# Study guide: a small binder against ribonuclease VapC

The target is ribonuclease VapC from Actinomycetes, the RNA-cutting toxin of a toxin-antitoxin pair. The binder is a 65-residue miniprotein.

Target sequence: MSYLVDTNVISELRKTRPSHHVMTWYDHAGDAELFFSVLTLAELRVWEHRLRLRDERAADSLRSWLARMIEFDHRLLPVTREICELWARMNVPDRLPIIDGFLAATARYHGLTVVTGNVKDFARTGVPVLDPFAPR

Starting binder sequence: MKNKKYTLEEKKEIIREMVKEADKKGGSMISVLNKAKEKFKKQISPNSIFKILFLYMFFPDRPLR

Computed backbone of the complex, before any changes:
Amino acid sequence: MSYLVDTNVISELRKTRPSHHVMTWYDHAGDAELFFSVLTLAELRVWEHRLRLRDERAADSLRSWLARMIEFDHRLLPVTREICELWARMNVPDRLPIIDGFLAATARYHGLTVVTGNVKDFARTGVPVLDPFAPR
Amino acid sequence: MKNKKYTLEEKKEIIREMVKEADKKGGSMISVLNKAKEKFKKQISPNSIFKILFLYMFFPDRPLR
């Protein structure tokens, strides 16, 4: 089983003391392959720029982590024409939040499970979703 | 050729030390992954090495469970 990891899960994993539920999922994922959307990279870059307004050292730390993550290019999934076509279908009849819609379309295209604390944003998409913040 | 089988905890600690060395020397995380693949051979998958490495990329002193 392979996962598309949402921004909120990455931000949790970055904490000094992440949620025990999130770490339990992470530790028990086994040989599962982790993927990330390029849009998640974009969100993390926005977070870096916001962090720099308050805490330059924390922003530098996130920047360094992003540079390391980019080394693993095969795990950073692009928004392709095919994904855009899936996205368009998912936004009818009801719109999705734009980033969540692209995550769902990316997951659908690649056969991935979305890992996110925002399960409700994905409920009608039909893609498999796992909430790592939920109690076991 | 290595003869030792490593426990999961030993693998995590060895990977953590590899990240610390890379941090000091400006080495890449892909180089760390490849070094770990060579050291552990078939004992652990590249995806499992990546997951251990991914956590240490945030900060190398974090404890693993």

The structures here are computed models, and whether a change helps, harms or leaves binding alone is likewise a computed judgment, not a measurement.

The site on the target mixes greasy and charged surface. Its helices offer Ile10, Leu13, Met23, Tyr26, Trp65 and Met69, with Arg14, Arg68, Glu71 and Arg75 among them. Strand residues Glu33 and Leu34 and loop residues such as Lys15, Asp31, Phe36 and Phe72 complete it. On the binder, residue 23 lies in helix 1, residues 29 to 33 in helix 2, and residues 47 to 58 in helix 3, followed by a loop tail. Each variant below is compared with the baseline, meaning the best design so far.

1. Q: True or false: relative to the baseline, Ser48Arg, Leu55Tyr and Asp61Gly together would favor binding to the target.
A: True; binding is predicted to improve, and all three changes join the baseline. In helix 3, Ser48 only grazes the target's Gly30 and Asp31, while Arg48 packs against both. Leu55 packs on the target's Tyr26; Tyr55 packs on its Met23 instead. Residue 61, in the tail, has no steady target contact before or after. The binder's Lys51 also gains packing on the target's Ala29. A longer, positively charged side chain plausibly suits the surface near Asp31, but the three changes are not separated.

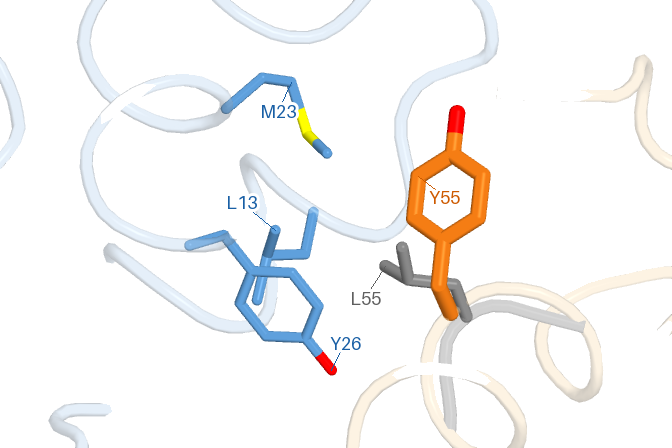
Close-up of Leu55Tyr near the target's Leu13, Met23 and Tyr26, with the old side chain in gray, the new one in orange and the target's residues in blue. Dashes in these pictures mark polar contacts in a single prediction; some don't hold up in repeat predictions, and the text doesn't count them.

2. Q: My supervisor asked me to check this, so I would be grateful for your help: is the Asn47Asp, Phe50Leu, Arg62Lys version a better binder than the baseline?
A: No, it is predicted to be a much poorer binder, and the baseline stands. The model gives no dependable placement for this variant, so only the old contacts can be read. In helix 3, Asn47 hydrogen-bonds through its side chain to the backbone of the target's Asp31, and also to Arg75; Phe50 packs on the target's Leu34, Phe36, Phe72 and Arg75. In the tail, the side chain of Arg62 hydrogen-bonds to the backbone of the target's Leu13 and Lys15. Lysine keeps the charge but has fewer hydrogen-bonding groups, which may matter, though the blame is shared among three changes.

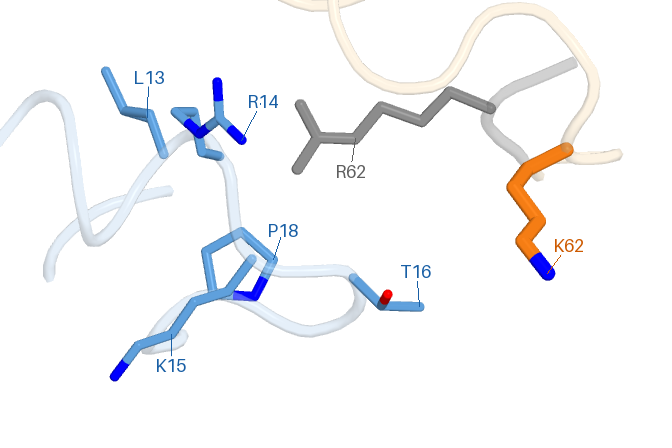
Close-up of Arg62Lys, with the variant laid onto the earlier design's pose, near the target's Leu13, Arg14, Lys15, Thr16 and Pro18.

3. Q: Is this binder improved by Ser28Ala, Phe54Tyr and Met57Ala?
A: It appears not; predicted binding worsens greatly, and the baseline is kept. Again the variant has no reliable modelled pose. In the baseline, loop residue Ser28 makes only marginal contact with the target's Glu71. Phe54 packs on the target's Tyr26, Phe36 and Trp65. Met57 packs on the target's Trp65, Arg68 and Met69, and its backbone hydrogen-bonds to Arg68. Two well-placed helix 3 side chains change at once, so this variant cannot say which matters more.

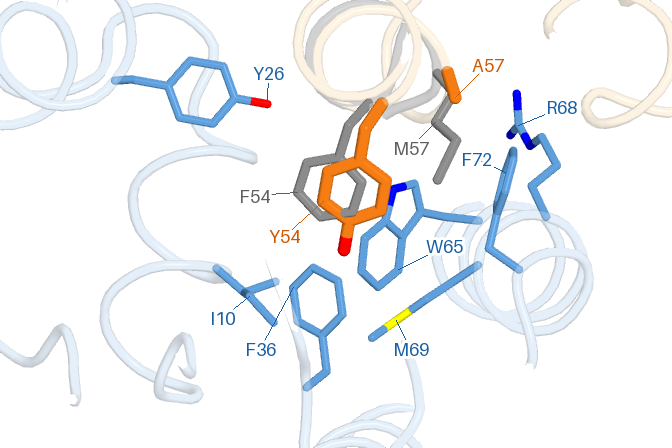
Close-up of Phe54Tyr and Met57Ala, with the variant laid onto the earlier design's pose, near target residues including Tyr26, Phe36, Trp65, Arg68 and Met69.

4. Q: Does Phe54Tyr, made alone, weaken the interaction between the binder and the target?
A: Yes, it is predicted to weaken the interaction severely; Phe54 stays in the baseline. The old ring packs on the target's Tyr26, Phe36 and Trp65, and the new one has no trustworthy placement. Tyrosine adds a polar hydroxyl to a ring with mostly hydrophobic neighbors, a likely source of trouble. This change alone is enough for a large predicted loss, which leaves the part played by Ser28Ala and Met57Ala in the previous variant unknown.

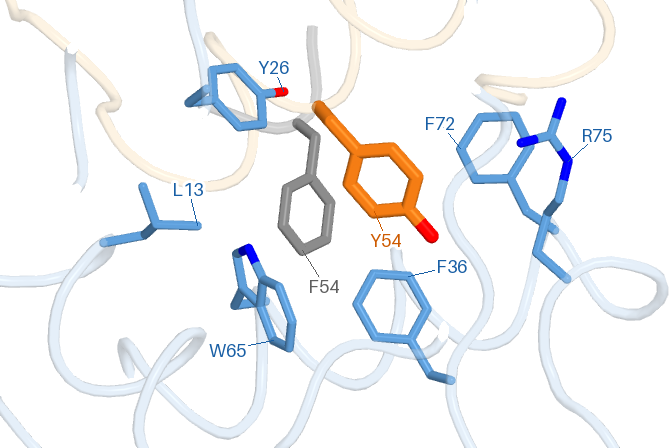
Close-up of Phe54Tyr near target residues including Tyr26, Phe36, Trp65 and Phe72.

5. Q: True or false: relative to the baseline, Tyr55Asn, Phe58Leu and Arg62Tyr together would favor binding to the target.
A: False; they are predicted to disfavor it strongly, and none is adopted. Asn55 packs on the target's Tyr26 rather than its Met23. Leu58 keeps Phe58's packing on the target's Leu13, Arg14 and Trp65 and adds Tyr26, but loses Ile10. Tyr62 has no steady contact, so both of Arg62's hydrogen bonds to the target's backbone vanish. The binder's Arg48 gains a salt bridge with the target's Asp31, while Lys51 loses packing on Ala29 and Leu34. Losing Arg62's bonds may contribute, but the changes are not isolated.

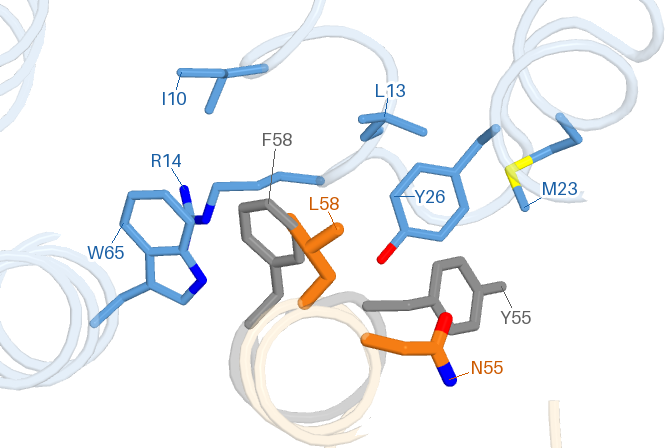
Close-up of Phe58Leu and Tyr55Asn near target residues including Ile10, Leu13, Met23, Tyr26 and Trp65.

6. Q: My supervisor asked me to check this too: is the Phe50Gln, Phe54Ile, Arg62Gln version a better binder than the baseline?
A: No, the prediction makes it a far poorer binder, so the baseline is unchanged. No dependable pose is available for the new side chains. The old ones are Phe50, packed on the target's Leu34, Phe36, Phe72 and Arg75; Phe54, packed on its Tyr26, Phe36 and Trp65; and Arg62, bonded to the backbone of its Leu13 and Lys15. Two aromatic rings leave a largely greasy surface together, which probably hurts, but no single change can be blamed.

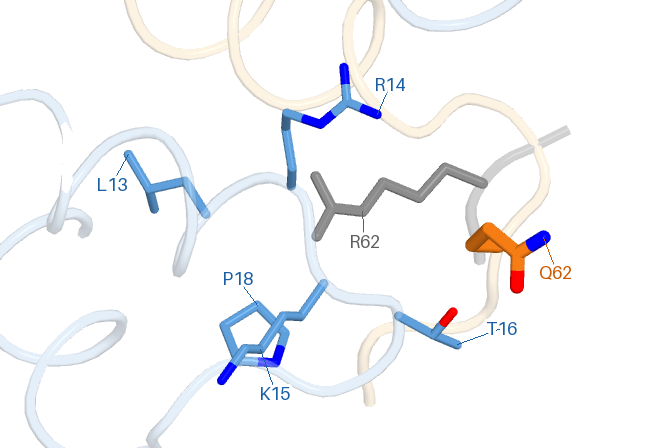
Close-up of Arg62Gln, with the variant laid onto the earlier design's pose, near the target's Leu13, Arg14, Lys15, Thr16 and Pro18.

7. Q: Is this binder improved by Leu33Phe, Arg48Ser and Phe58Pro?
A: It appears not; binding is predicted to worsen, and the changes are dropped. Phe33, in helix 2, packs on the target's Phe72 just as Leu33 does. Ser48 swaps arginine's packing for side-chain hydrogen bonds to the target's Asp31 and the backbone of Gly30. Pro58 makes only faint contact with the target's Trp65 and Arg68, where Phe58 packs on Ile10, Leu13, Arg14 and Trp65. Arg62 loses both its hydrogen bonds, while Lys12 gains a salt bridge with the target's Asp27. Proline's smaller, non-aromatic side chain probably explains the thinner contact at 58, though not necessarily the whole result.

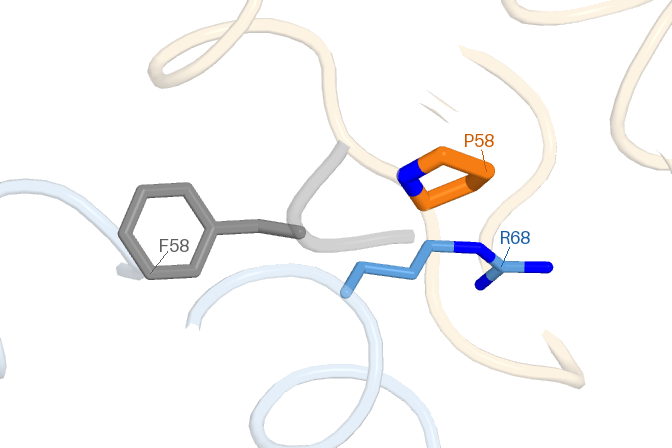
Close-up of Phe58Pro, with the old binder laid onto the new pose, near the target's Arg68.

8. Q: Does Asp23Val weaken the interaction between the binder and the target?
A: No, the interaction is predicted to tighten, and Val23 joins the baseline. In helix 1, Asp23 forms a salt bridge with the target's Arg68; Val23 packs on that same arginine instead. The binder's Arg48 loses its packing on the target's Asp31. The contact list alone does not explain the gain. One possibility is that a nonpolar valine avoids the cost of taking a charged group out of water.

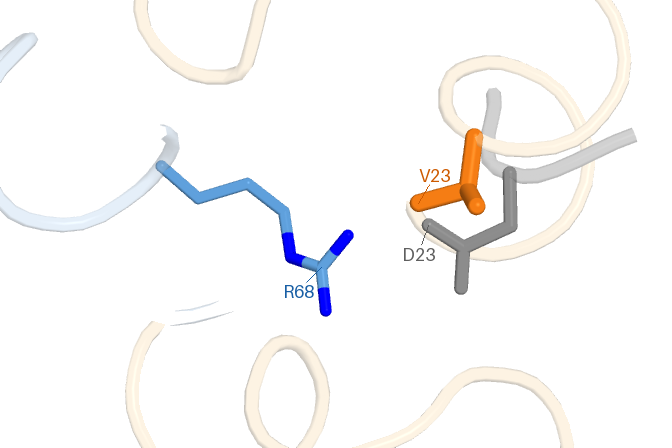
Close-up of Asp23Val near the target's Arg68.

9. Q: True or false: relative to the baseline, Ser28Ala, Met29Leu and Pro60Trp together would favor binding to the target.
A: False; binding is predicted to suffer badly, and the baseline remains. Residue 28 has only marginal contacts either way. Leu29 keeps Met29's packing on the target's Arg68 and Phe72 and its backbone hydrogen bond to Glu71, but no longer packs on Glu71. Trp60 packs on the target's Arg68, which Pro60 merely brushes. Meanwhile Val23 loses Arg68, Ile30 loses Glu71 and Leu53 loses Phe72. Bulky tryptophan may crowd the area around Arg68, but the changes came together.

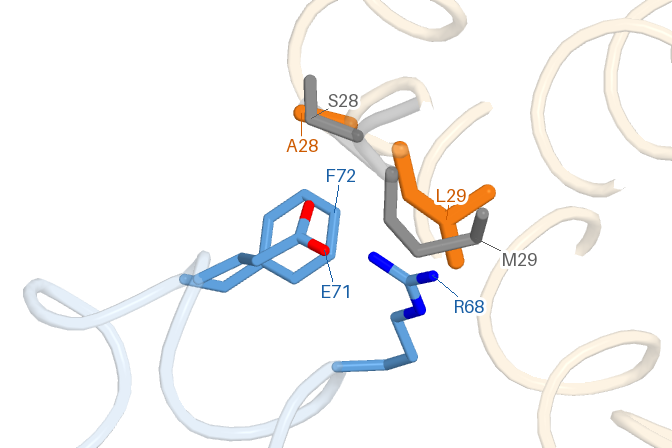
Close-up of Met29Leu and Ser28Ala near the target's Arg68, Glu71 and Phe72.

10. Q: Another check for my supervisor: is the Asn47Asp version, with no other change, a better binder than the baseline?
A: No, they are predicted to be on par, and Asn47 is retained. Asp47 gives up the side-chain hydrogen bond to the backbone of the target's Asp31 and sits near Glu33, a like charge. It also forms a salt bridge with the target's Arg75, and that attraction may offset the repulsion. Arg48 gains a salt bridge with the target's Asp31. The earlier loss with Phe50Leu and Arg62Lys therefore probably does not rest on this change alone, although the baseline has since gained Val23.

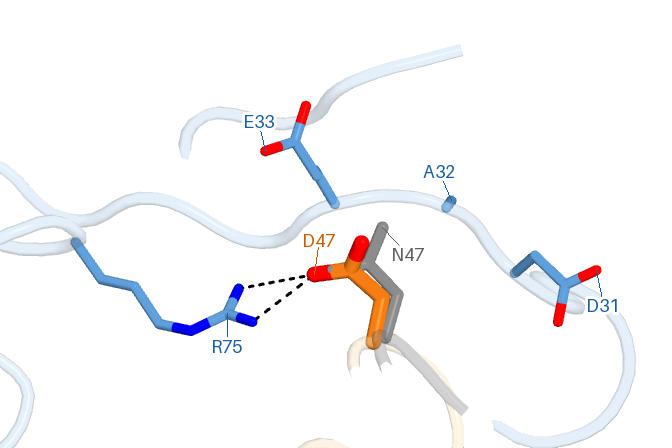
Close-up of Asn47Asp near the target's Asp31, Ala32, Glu33 and Arg75.

11. Q: Is this binder improved by Phe59Gly?
A: It appears not; predicted binding worsens, and Phe59 stays. This tail residue lightly touches the target's Arg14, Lys15 and Thr16, and glycine has no steady contact there. The backbone hydrogen bond from the binder's Met57 to the target's Arg68 also disappears. Glycine has no side chain to cover the surface, a plausible reason for the loss.

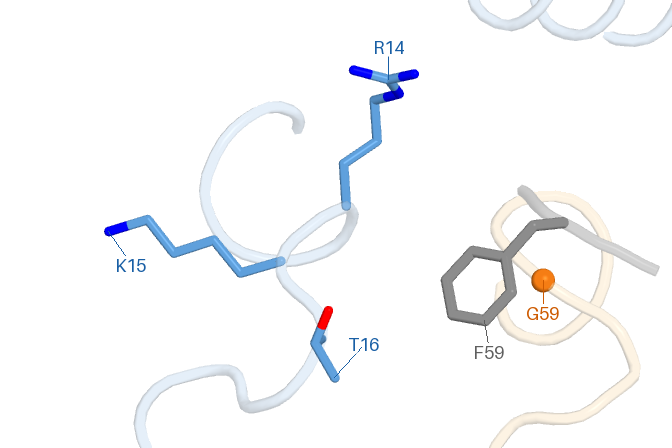
Close-up of Phe59Gly near the target's Arg14, Lys15 and Thr16.

12. Q: Does Leu53Ile weaken the interaction between the binder and the target?
A: No, the interaction is predicted to be essentially unaffected, and the baseline keeps Leu53. In helix 3, Leu53 packs on the target's Phe72, whereas Ile53 touches it only lightly. Phe50 gains packing on the target's Phe36, and Lys51 loses Ala29. The two side chains are nonpolar and equal in size, which fits a neutral result.

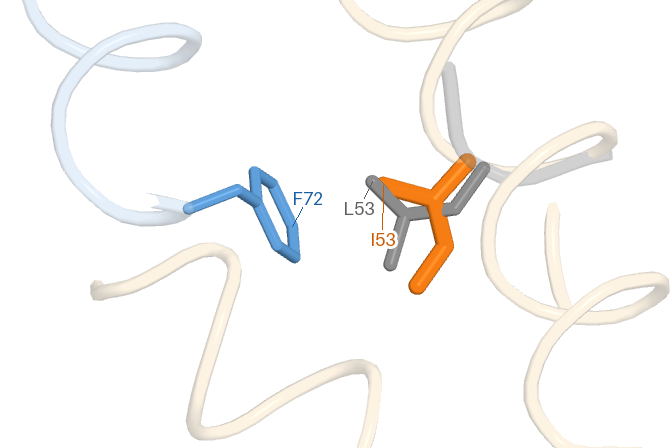
Close-up of Leu53Ile near the target's Phe72.

13. Q: True or false: relative to the baseline, Lys51Arg, Phe58Ile and Pro60Met together would favor binding to the target.
A: False; they are predicted to disfavor it by a wide margin, and the baseline holds. Arg51 keeps Lys51's contacts and adds side-chain hydrogen bonds to the backbone of the target's Tyr26 and Ala32. Ile58 keeps Leu13, Arg14 and Trp65 but loses Ile10, and residue 60 barely reaches Arg68 either way. Elsewhere, Phe50 loses the target's Leu34, Met57 its backbone bond to Arg68, and Arg62 its bond to the backbone of Leu13. Extra hydrogen bonds at 51 do not rescue the variant, and the contacts do not single out a cause.

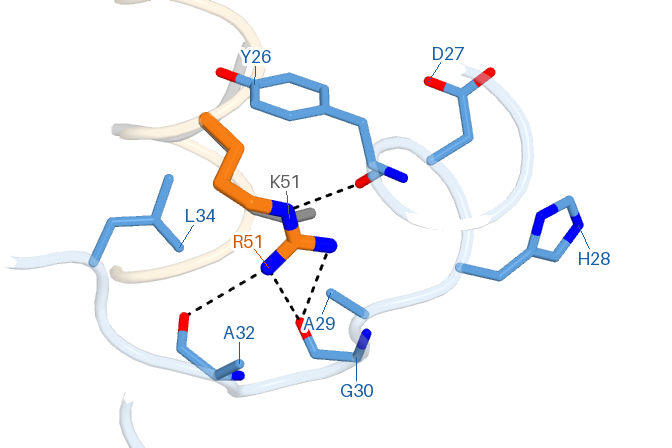
Close-up of Lys51Arg near target residues including Tyr26, Ala29, Gly30, Ala32 and Leu34.

14. Q: My supervisor wonders about this one as well: is the Lys11Ala, Phe58Pro, Phe59Gly version a better binder than the baseline?
A: No, the two are predicted to be on par, and the baseline is not replaced. Residue 11, in helix 1, has no steady target contact before or after. Pro58 keeps only slight contact with the target's Arg14, Trp65 and Arg68, and Gly59 is equally marginal. Arg65 loses its salt bridge with the target's Asp27, but Lys12 gains one with the same residue, which may compensate in part. Otherwise the contacts do not explain why Phe59Gly costs binding alone but not here.

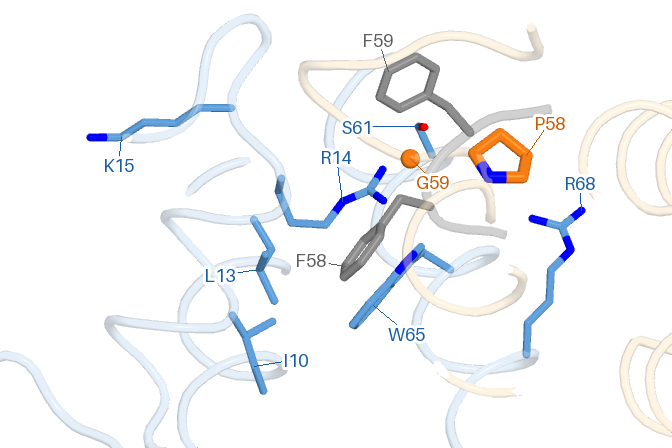
Close-up of Phe58Pro and Phe59Gly near target residues including Ile10, Leu13, Arg14, Trp65 and Arg68.

15. Q: Is this binder improved by Lys4Arg?
A: It appears not; nothing changes in the prediction, and Lys4 stays. This loop residue has no steady target contact as lysine or as arginine, and both are positively charged. The only listed difference is that the binder's Arg48 packs on the target's Asp31. A like-for-like swap away from the interface plausibly does little.

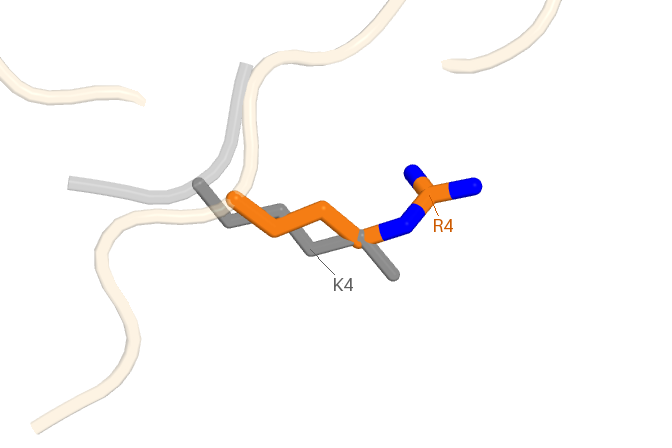
Close-up of Lys4Arg, with no target residue close enough to be drawn.

16. Q: Does Met57Tyr weaken the interaction between the binder and the target?
A: Yes, a severe weakening is predicted, and Met57 is kept. Met57 packs on the target's Arg68, Met69 and Phe72, with a backbone hydrogen bond to Arg68. Tyr57 packs on Arg68 alone, and the backbone bond is gone. Val23 also loses Arg68, and Leu53 loses Phe72. The bulkier, stiffer ring probably fits less well than flexible methionine, and here the change stands alone.

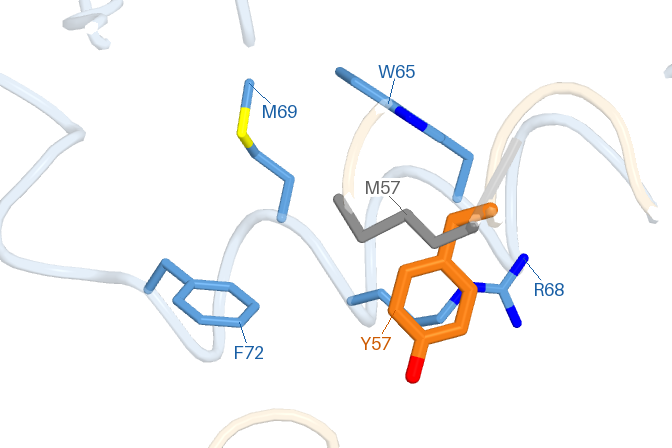
Close-up of Met57Tyr near the target's Trp65, Arg68, Met69 and Phe72.

17. Q: True or false: relative to the baseline, Ile30Tyr, Phe50Tyr and Arg62Glu together would favor binding to the target.
A: False; the prediction is for much weaker binding, and the baseline stands. Tyr30, in helix 2, keeps its backbone hydrogen bond to the target's Glu71 and its packing on Phe72, but no longer packs on Glu71. Tyr50 keeps Phe50's contacts with Leu34, Phe72 and Arg75. Glu62 has no steady contact, so Arg62's two bonds to the target's backbone are lost. Reversing the charge near the target's Lys15 may be part of the reason, but the changes are not separated.

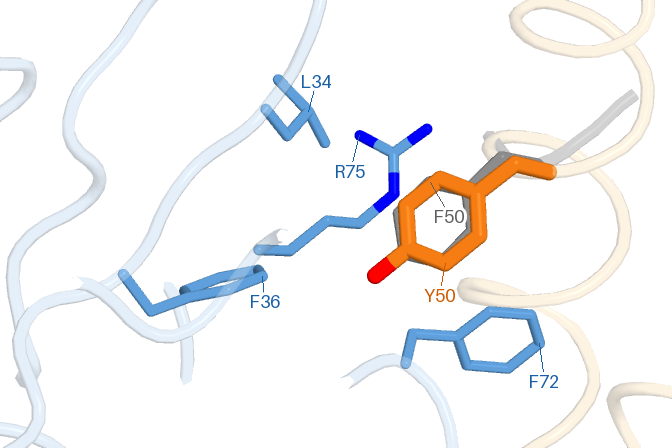
Close-up of Phe50Tyr near the target's Leu34, Phe36, Phe72 and Arg75.

The overall best is the baseline set by Asp23Val. It carries Asp23Val, Ser48Arg, Leu55Tyr and Asp61Gly, and is predicted to bind far better than the starting design.

Final binder sequence: MKNKKYTLEEKKEIIREMVKEAVKKGGSMISVLNKAKEKFKKQISPNRIFKILFYYMFFPGRPLR

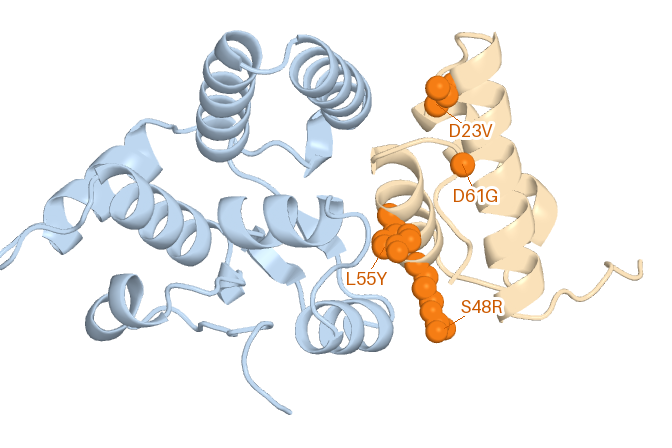
The whole final complex, with the target in pale blue, the binder in pale orange and the side chains that differ from the start as orange spheres.

What does this target want from a binder? The predictions favor a third helix that carries most of the interface. Position 54 needs phenylalanine's nonpolar ring against the target's Phe36 and Trp65; tyrosine alone is predicted to be very costly. Position 57 favors methionine near Arg68, Met69 and Phe72, and a bulky tyrosine is best avoided. Phenylalanine at 50 and arginine at 62 look worth keeping, since every variant that replaces them loses heavily, but always alongside other changes.

Near the target's Arg68, nonpolar valine at 23 is favored over aspartate. Arginine at 48 and tyrosine at 55 belong to a winning set, so their separate value is unproven. Position 47 accepts asparagine or aspartate, and 53 accepts leucine or isoleucine. Phenylalanine at 59 is the safer choice, while the evidence at 58 is mixed: proline appears once in a losing set and once in a neutral one. Above all, the predictions advise against judging a change by its contact count: a lost salt bridge can accompany a gain, and added hydrogen bonds can accompany a loss.